The target is a molybdenum cofactor cytidylyltransferase from Clostridiaceae. The binder, a 63-residue minibinder, sits against a site made of a short helix and the neighboring loops and strands.

Target sequence: MISGIILAAGKGSRMGNDKLALPLEGKPILEHVIMSAKQSKLDEIILVWGRYRSSKELAEKYGIYACENKGFEMGMSTSIISGLGCISPQSEGVMFLLGDMPFVKALHINGLIETYEKNPKGIVMPMCDGKRGNPVLFSKIFYEELKQLKGDIGARGLITKHMEQVTSVTFYEDSTLRDIDTQEEYGKYRRGI

Starting binder sequence: MSKKERFKELYKKKAEENGVSDKVKEELKKLFDKVIRYDEGGGEVTMDEFKDAVDIFLERKRQ

Folding the sequences together gives this model.
């Protein structure tokens, strides 16, 4: 059983307001992530929300459990920990999907899952042009270490620490690198609306 | 001294201190190359994180 955790509890501070609710091609940015996860091979999908009720409501629209991170102001690690508390005890692997990466599609998610299934005790991450991307898939053997994360760096150090167990999947386009973090990025991408 | 040279010095010293075989030395070099590629790809690897990676690798080889 492979669980997807959509991380949607971010502060959104650079764009001022609820950036995940901003329209991209007629749908909220977060809705693209939810739809791609729903279309994928993930066995379970939950969404971690914090500041913005719109993220909770959108998850509920798609029948996705909305897991509250009451500590969202304390950093990304609190969202990871909250999400791990909400997935099934039968989960044997977890994928963290970023709510601000609407260009990650079921194709990318499935490619990572299929690679993981060949070595289900490791970590699987995407690479494009030599750059690491998202989402990242972790075996359950890392759950206790993931629960010990602190601050805003997320799982970065854990990936380095266990680099021998990391498998990279190369993608030849940059969907796994593109987040929407600034008004300039949003302006650029929404022009296709 | 560059970050890459400091990482190289660290893993070679660890290999010497642990008396590892030539095969394990080759595997450590592969780990080093992998970490460097990850760091260059935006991983922002610290010295402490690389040290932990080497220590975990060596512990697994004793098992």
């Amino acid at each position: 059983m492979i669980s997807g955790i959509i991380l949607a509890a971010g502060k959104g501070s650079r764009m001022g307001n609820d950036k995940l609710a901003l329209p991209l091609e007629g749908k909220p940015i977060l809705e693209h992530v939810i739809m791609s996860a729903k279309q994928s091979k993930l066995d379970e999908i939950i969404l971690v929300w914090g500041r913005y009720r719109s993220s909770k409501e959108l998850a509920e629209k798609y029948g996705i459990y909305a897991c509250e991170n009451k500590g969202f102001e304390m950093g990304m690690s609190t969202s990871i920990i909250s999400g791990l508390g909400c997935i099934s005890p039968q989960s044997e692997g977890v994928m963290f999907l970023l709510g601000d990466m609407p260009f990650v599609k079921a194709l990318h998610i499935n490619g990572l899952i299929e690679t993981y299934e060949k070595n289900p005790k490791g970590i699987v991450m995407p690479m494009c042009d030599g750059k690491r991307g998202n989402p990242v898939l972790f075996s359950k053997i890392f759950y206790e270490e993931l629960k010990q994360l602190k601050g805003d760096i997320g799982a970065r150090g854990l990936i380095t620490k266990h680099m021998e167990q990391v498998t990279s999947v190369t993608f030849y386009e940059d969907s796994t690198l593109r987040d929407i973090d600034t008004q300039e990025e949003y302006g650029k991408y929404r022009r296709g609306i | 001294m560059s970050k890459k040279e400091r990482f190289k010095e660290l893993y070679k010293k660890k290999a010497e201190e642990n008396g590892v075989s030539d095969k394990v030395k080759e595997e450590l070099k592969k780990l080093f190359d992998k970490v460097i590629r990850y760091d260059e790809g935006g991983g922002e690897v610290t010295m402490d994180e690389f040290k932990d990676a080497v220590d975990i690798f060596l512990e697994r080889k004793r098992q």

Every structure and outcome described here is computed, and nothing has been measured.

Residues numbered above 100 belong to the target. At the start, the binder's second helix lays Leu31, Lys34, Val35 and Tyr38 against target Met163. The loop that follows reaches Arg156, and the third helix runs past Thr160, Lys161 and Glu164.

## Trial 1: positions 43 and 57

Swapping Gly43 to Glu and Phe57 to Lys is strongly disfavored by the calculation. Originally, the backbone of loop residue Gly43 hydrogen-bonds to target Arg156, and Phe57 in the third helix packs against Glu164. The variant has no reliable docked position. Losing glycine's flexibility or the aromatic ring could be responsible, and the starting design stays.

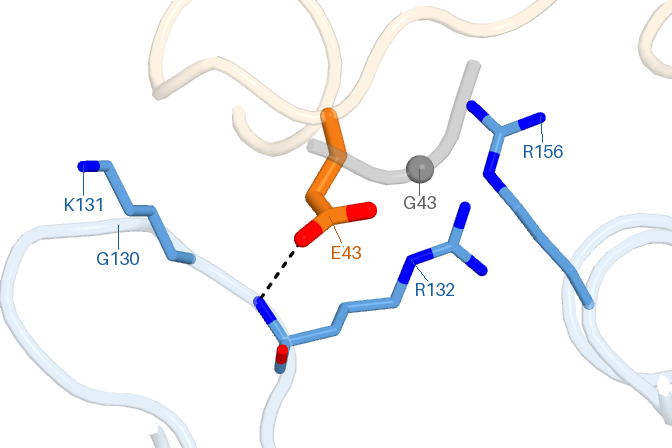
Gly43 to Glu near target Gly130, Lys131, Arg132 and Arg156, with the old residue gray, the new one orange and the target blue. Dashes in these pictures mark polar contacts in a single prediction; some don't hold up in repeat predictions, and the text doesn't count them.

## Trial 2: positions 53 and 56

With Ala53 to Phe and Ile56 to Ala, predicted binding is essentially unchanged. Both third-helix positions touch target Lys161 before and after, and the new ring also reaches Thr160 and Met163. Elsewhere, Leu31 loses Met163, Gly43 loses its hydrogen bond, and binder Glu27 nears the like-charged Glu164. Gains and losses may cancel, and neither swap is kept.

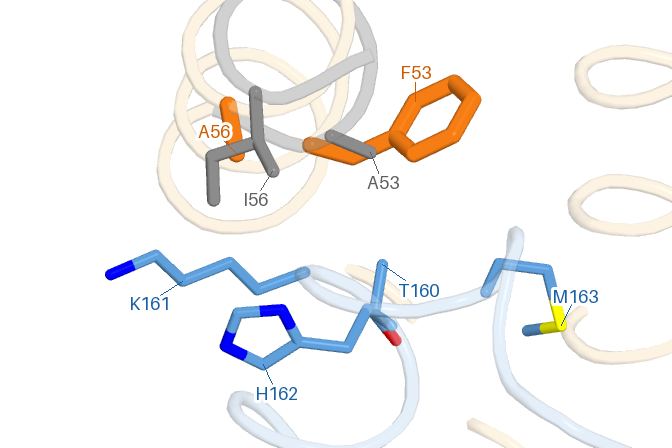
Ala53 to Phe and Ile56 to Ala beside target Thr160, Lys161, His162 and Met163.

## Trial 3: positions 50 and 60

Phe50 to Trp together with Arg60 to Ile is predicted to be severely damaging. In the third helix, Phe50 only grazes target Thr160, while Arg60 forms a salt bridge with Glu164 and rests against Gln165. Isoleucine cannot make that bridge, and tryptophan may crowd its neighbors. The variant cannot be placed with confidence and is dropped.

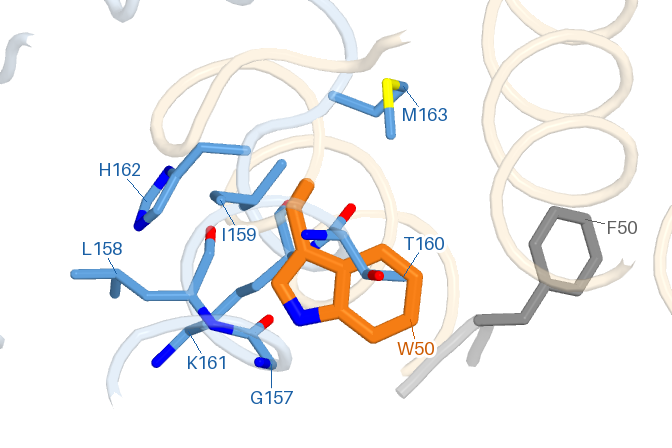
Phe50 to Trp, overlaid on the earlier design's pose, beside target residues Gly157 through Met163.

## Trial 4: positions 43 and 57

The pair Gly43 to Asp and Phe57 to Asn underperforms in silico. Asp43 forms a salt bridge with target Arg132 in place of the old bond to Arg156, and Asn57 trades packing on Glu164 for a hydrogen bond to the Lys161 backbone. Meanwhile, binder Gly41 loses its backbone hydrogen bond with Arg132, and Tyr38 shifts from Ile159 to Met127. The new polar contacts apparently do not repay the disturbance, so the starting design stands.

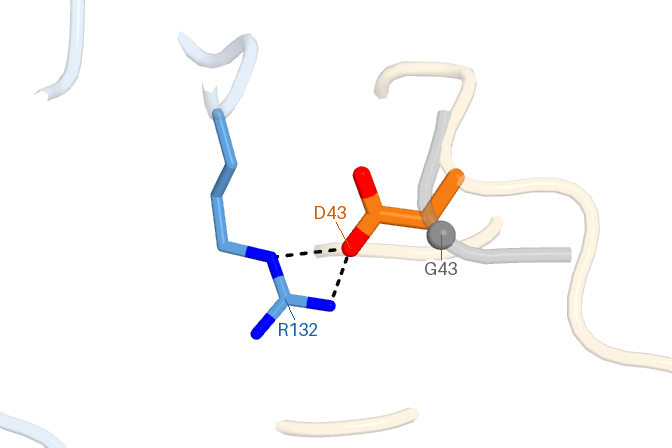
Gly43 to Asp beside target Arg132.

## Trial 5: positions 56 and 61

Ile56 to Thr with Lys61 to Arg is predicted to boost binding. In the third helix, Thr56 touches target Lys161 as isoleucine did. Lys61 only brushes Glu164, whereas Arg61 forms a salt bridge with it, a job suited to arginine's long reach and broad charged tip. Ala53 also gains packing on Thr160 and Arg60 a hydrogen bond to Gln165, although Gly43 lets go of Arg156.

The new bridge is a plausible cause, but neither swap is tested alone. Both are carried forward in the best design so far.

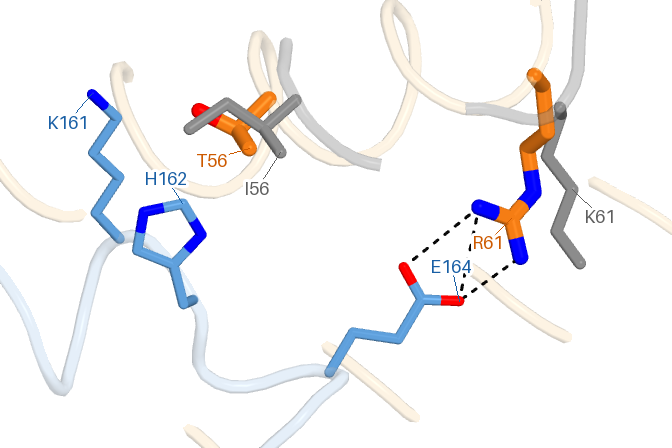
Ile56 to Thr and Lys61 to Arg with target Lys161, His162 and Glu164.

## Trial 6: position 49

Predicted binding is improved by Glu49 to Thr. This third-helix glutamate forms a salt bridge with target Arg156 and packs against Gly157 and Thr160, and threonine retains only the Thr160 contact. The contacts alone do not explain the gain. Perhaps a compact, neutral side chain fits here without the cost of stripping water from a charge. Thr49 joins the best design so far.

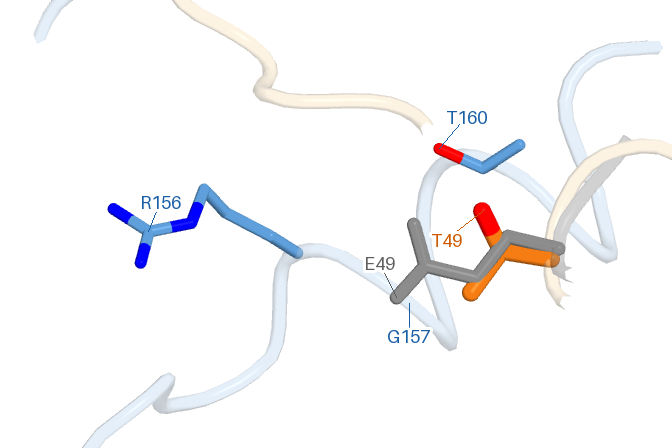
Glu49 to Thr near target Arg156, Gly157 and Thr160.

## Trial 7: positions 50 and 60

The calculation heavily disfavors Phe50 to Val combined with Arg60 to Tyr. Before the swap, Arg60 hydrogen-bonds to target His162 and Gln165 besides bridging to Glu164; afterward, no dependable complex emerges. Tyrosine lacks the positive charge, and since Phe50 hardly meets the target, shrinking it might instead loosen the binder's own core. Both swaps are discarded.

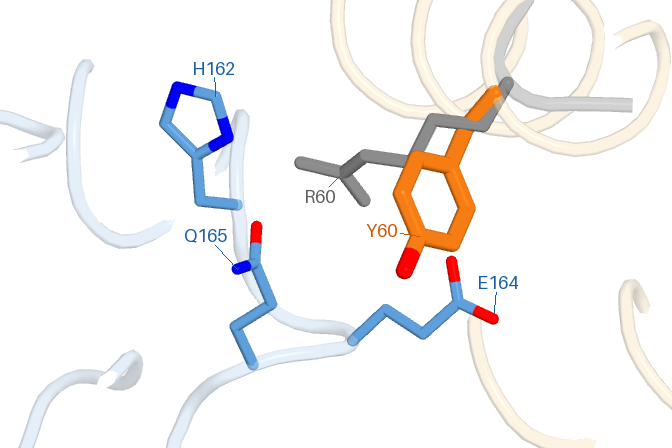
Arg60 to Tyr, overlaid on the earlier design's pose, near target His162, Glu164 and Gln165.

## Trial 8: position 37

Arg37 to Gln is predicted to be tolerated, with no clear gain. In the second helix, the arginine skims target Gly130, while glutamine rests against Met127. The charge seems dispensable here, but the swap is not adopted.

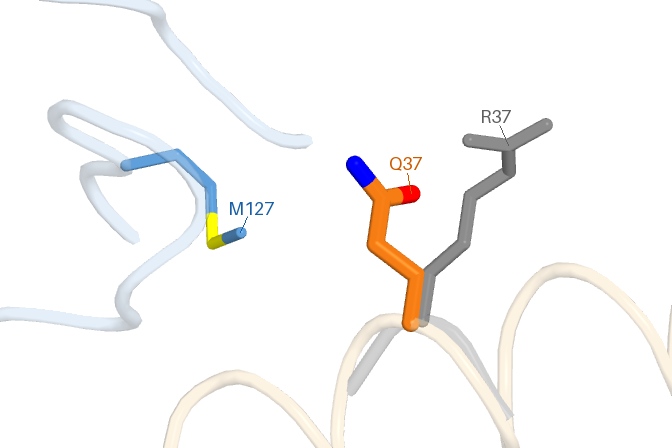
Arg37 to Gln beside target Met127.

## Trial 9: positions 57 and 61

Phe57 to Arg plus Arg61 to Pro is predicted to diminish binding sharply. Arg57 replaces the ring's packing on target Glu164 with a salt bridge, but Pro61 gives up the existing one. Leu31 also loses Glu164, and Arg60 loses its hydrogen bonds to His162 and Gln165. Proline lacks a backbone NH and may distort the end of the helix, though the missing ring could matter too. The pair is rejected.

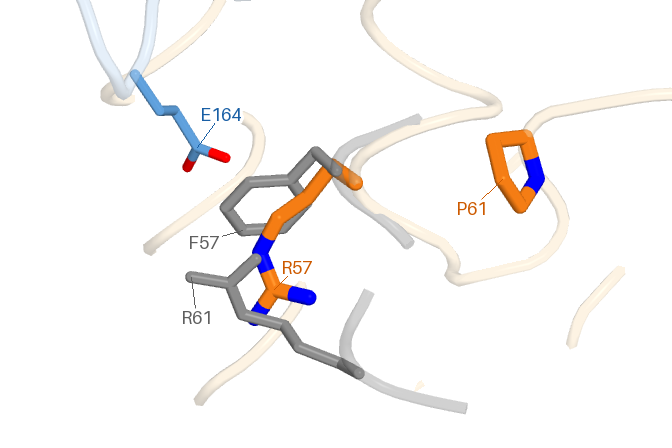
Phe57 to Arg and Arg61 to Pro with target Glu164.

## Trial 10: position 62

Arg62 to Lys leaves predicted binding about the same. Neither side chain in the binder's tail holds a lasting target contact. Arg60 loses its hydrogen bond to His162 at no evident cost, suggesting that this bond is secondary. Arg62 stays.

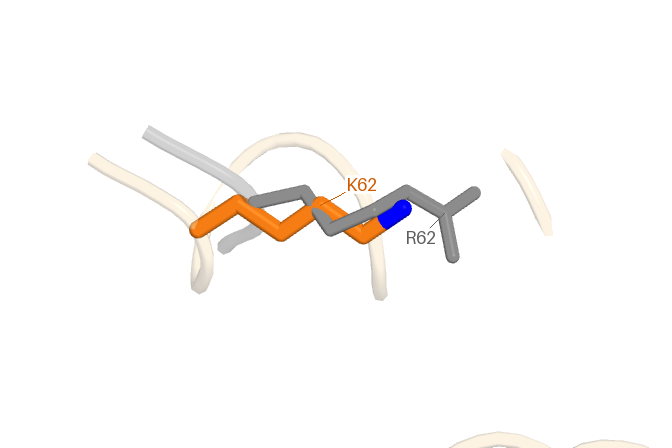
Arg62 to Lys, with no target residue close enough to draw.

## Trial 11: positions 41 and 57

Predicted binding is greatly reduced by Gly41 to Asn with Phe57 to Lys. Gly41 ends the second helix and pairs backbone to backbone with target Arg132, an approach that a side chain might obstruct. Lys57 again removes the ring from Glu164. With no trustworthy pose, the two effects cannot be separated, and neither swap is retained.

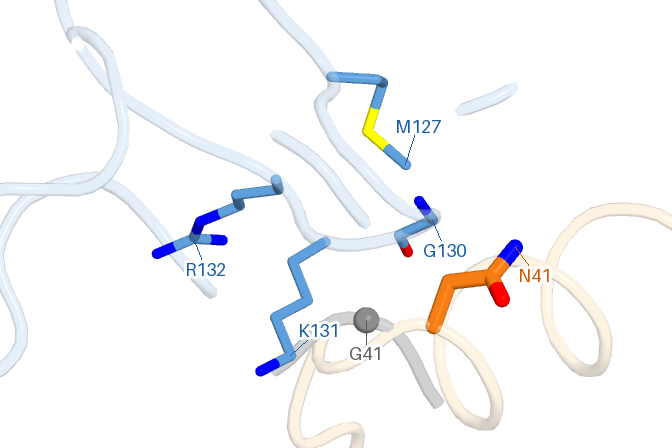
Gly41 to Asn near target Met127, Gly130, Lys131 and Arg132.

## Trial 12: position 16

The calculation is indifferent to Glu16 to Lys. This first-helix position has no stable target contact with either charge, which probably explains the result. Glu16 remains.

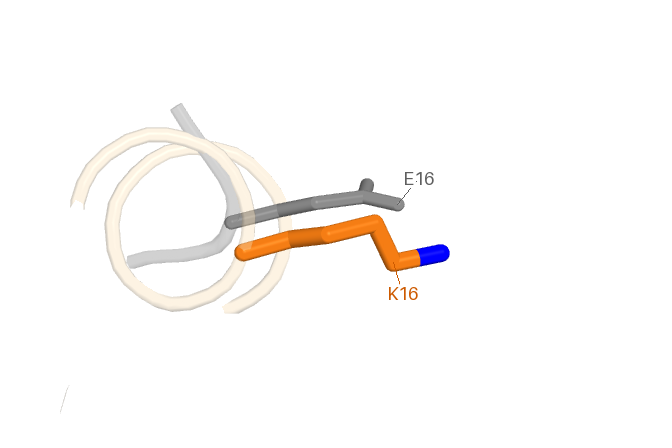
Glu16 to Lys, with no target residue in drawing range.

## Trial 13: position 27

Glu27 to Lys performs on a par with the best design so far in silico. A positive charge on the second helix might suit target Glu164, but neither residue engages the target steadily. The swap is set aside.

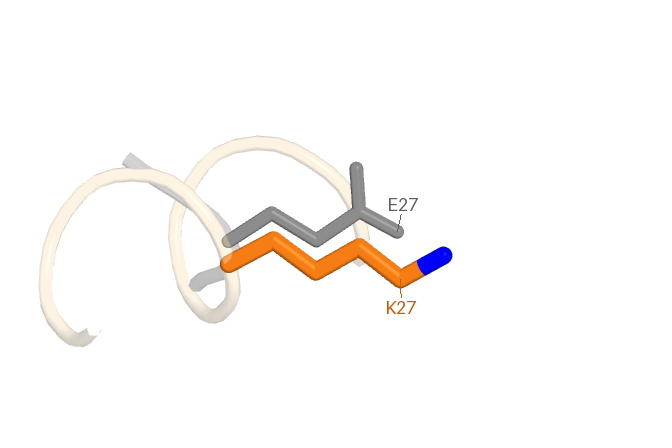
Glu27 to Lys, too far from the target for any of its residues to appear.

## Trial 14: position 47

Met47 to Glu makes little difference to predicted binding. This third-helix position stays clear of the interface whether hydrophobic or charged, and methionine is kept.

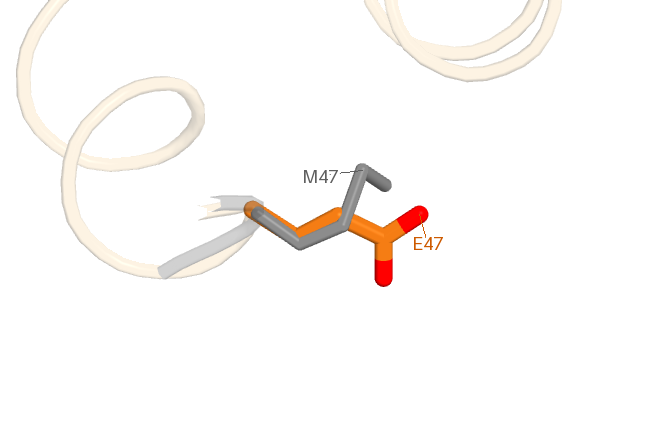
Met47 to Glu, with no target residue near enough to show.

## Trial 15: position 32

Phe32 to Tyr is neither favored nor disfavored by the calculation. The swap adds a hydroxyl to a second-helix ring, and neither version makes sustained contact with the target. Phe32 stays.

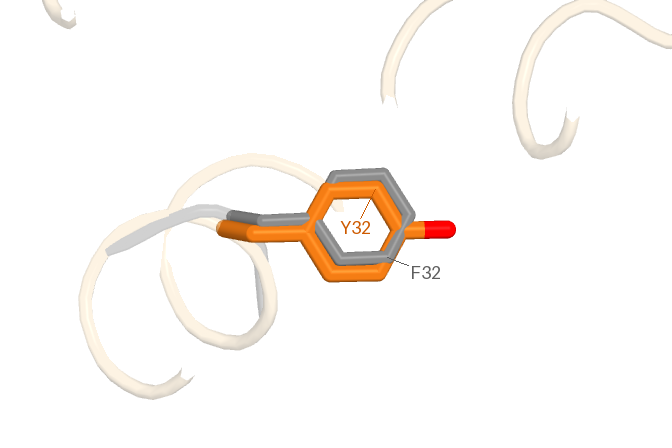
Phe32 to Tyr, shown without target residues because none is close.

## Trial 16: position 44

With Glu44 to Asp, predicted binding holds steady. Both acids form a salt bridge from the loop to target Arg156, so a shorter reach appears sufficient. Glu44 is retained.

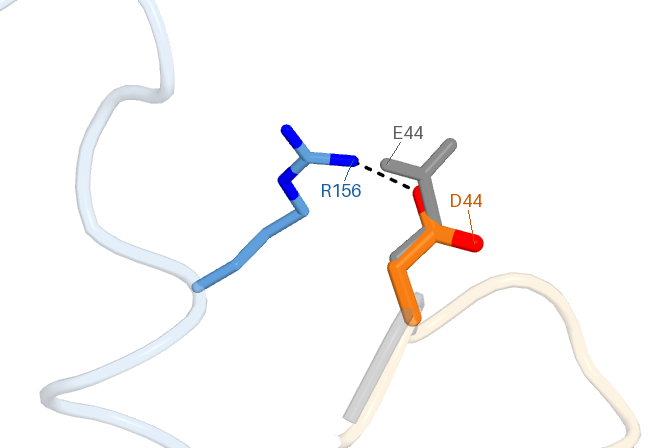
Glu44 to Asp beside target Arg156.

## The final design

The overall best is the design from trial 6, carrying Glu49 to Thr, Ile56 to Thr and Lys61 to Arg. It far outperforms the start in silico, and its interface is modelled with confidence.

Final binder sequence: MSKKERFKELYKKKAEENGVSDKVKEELKKLFDKVIRYDEGGGEVTMDTFKDAVDTFLERRRQ

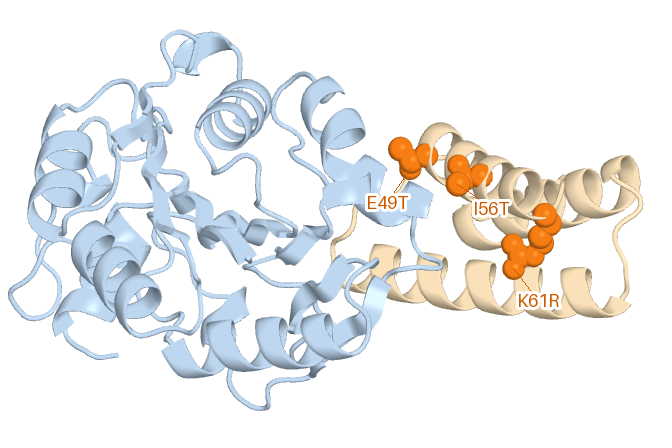
The final complex, with the target pale blue, the binder pale orange and the side chains that differ from the start as orange spheres.

## What this target wants

The predicted interface rests on hydrophobic packing around target Met163 by binder Leu31, Val35 and Tyr38, with the tyrosine also covering Met125, Arg132 and Ile159. Lys34 adds hydrogen bonds to the Met163 and Val166 backbones. These positions are never varied, so only the structure supports them.

The predictions favor arginines at 60 and 61 facing target Glu164, with Phe57 packed alongside. They favor compact threonine over glutamate at 49, against Thr160, and accept either acid at 44, facing Arg156. Swaps away from the interface bring no predicted gain.

The calculation disfavors every variant that replaces Gly41, Gly43 or Phe57, replaces Phe50 and Arg60 together, or puts proline at 61. All of these involve paired swaps, so individual blame is uncertain. The cautious reading is to keep the glycines and both rings, and to avoid giving up existing packing or backbone hydrogen bonds just to add a salt bridge.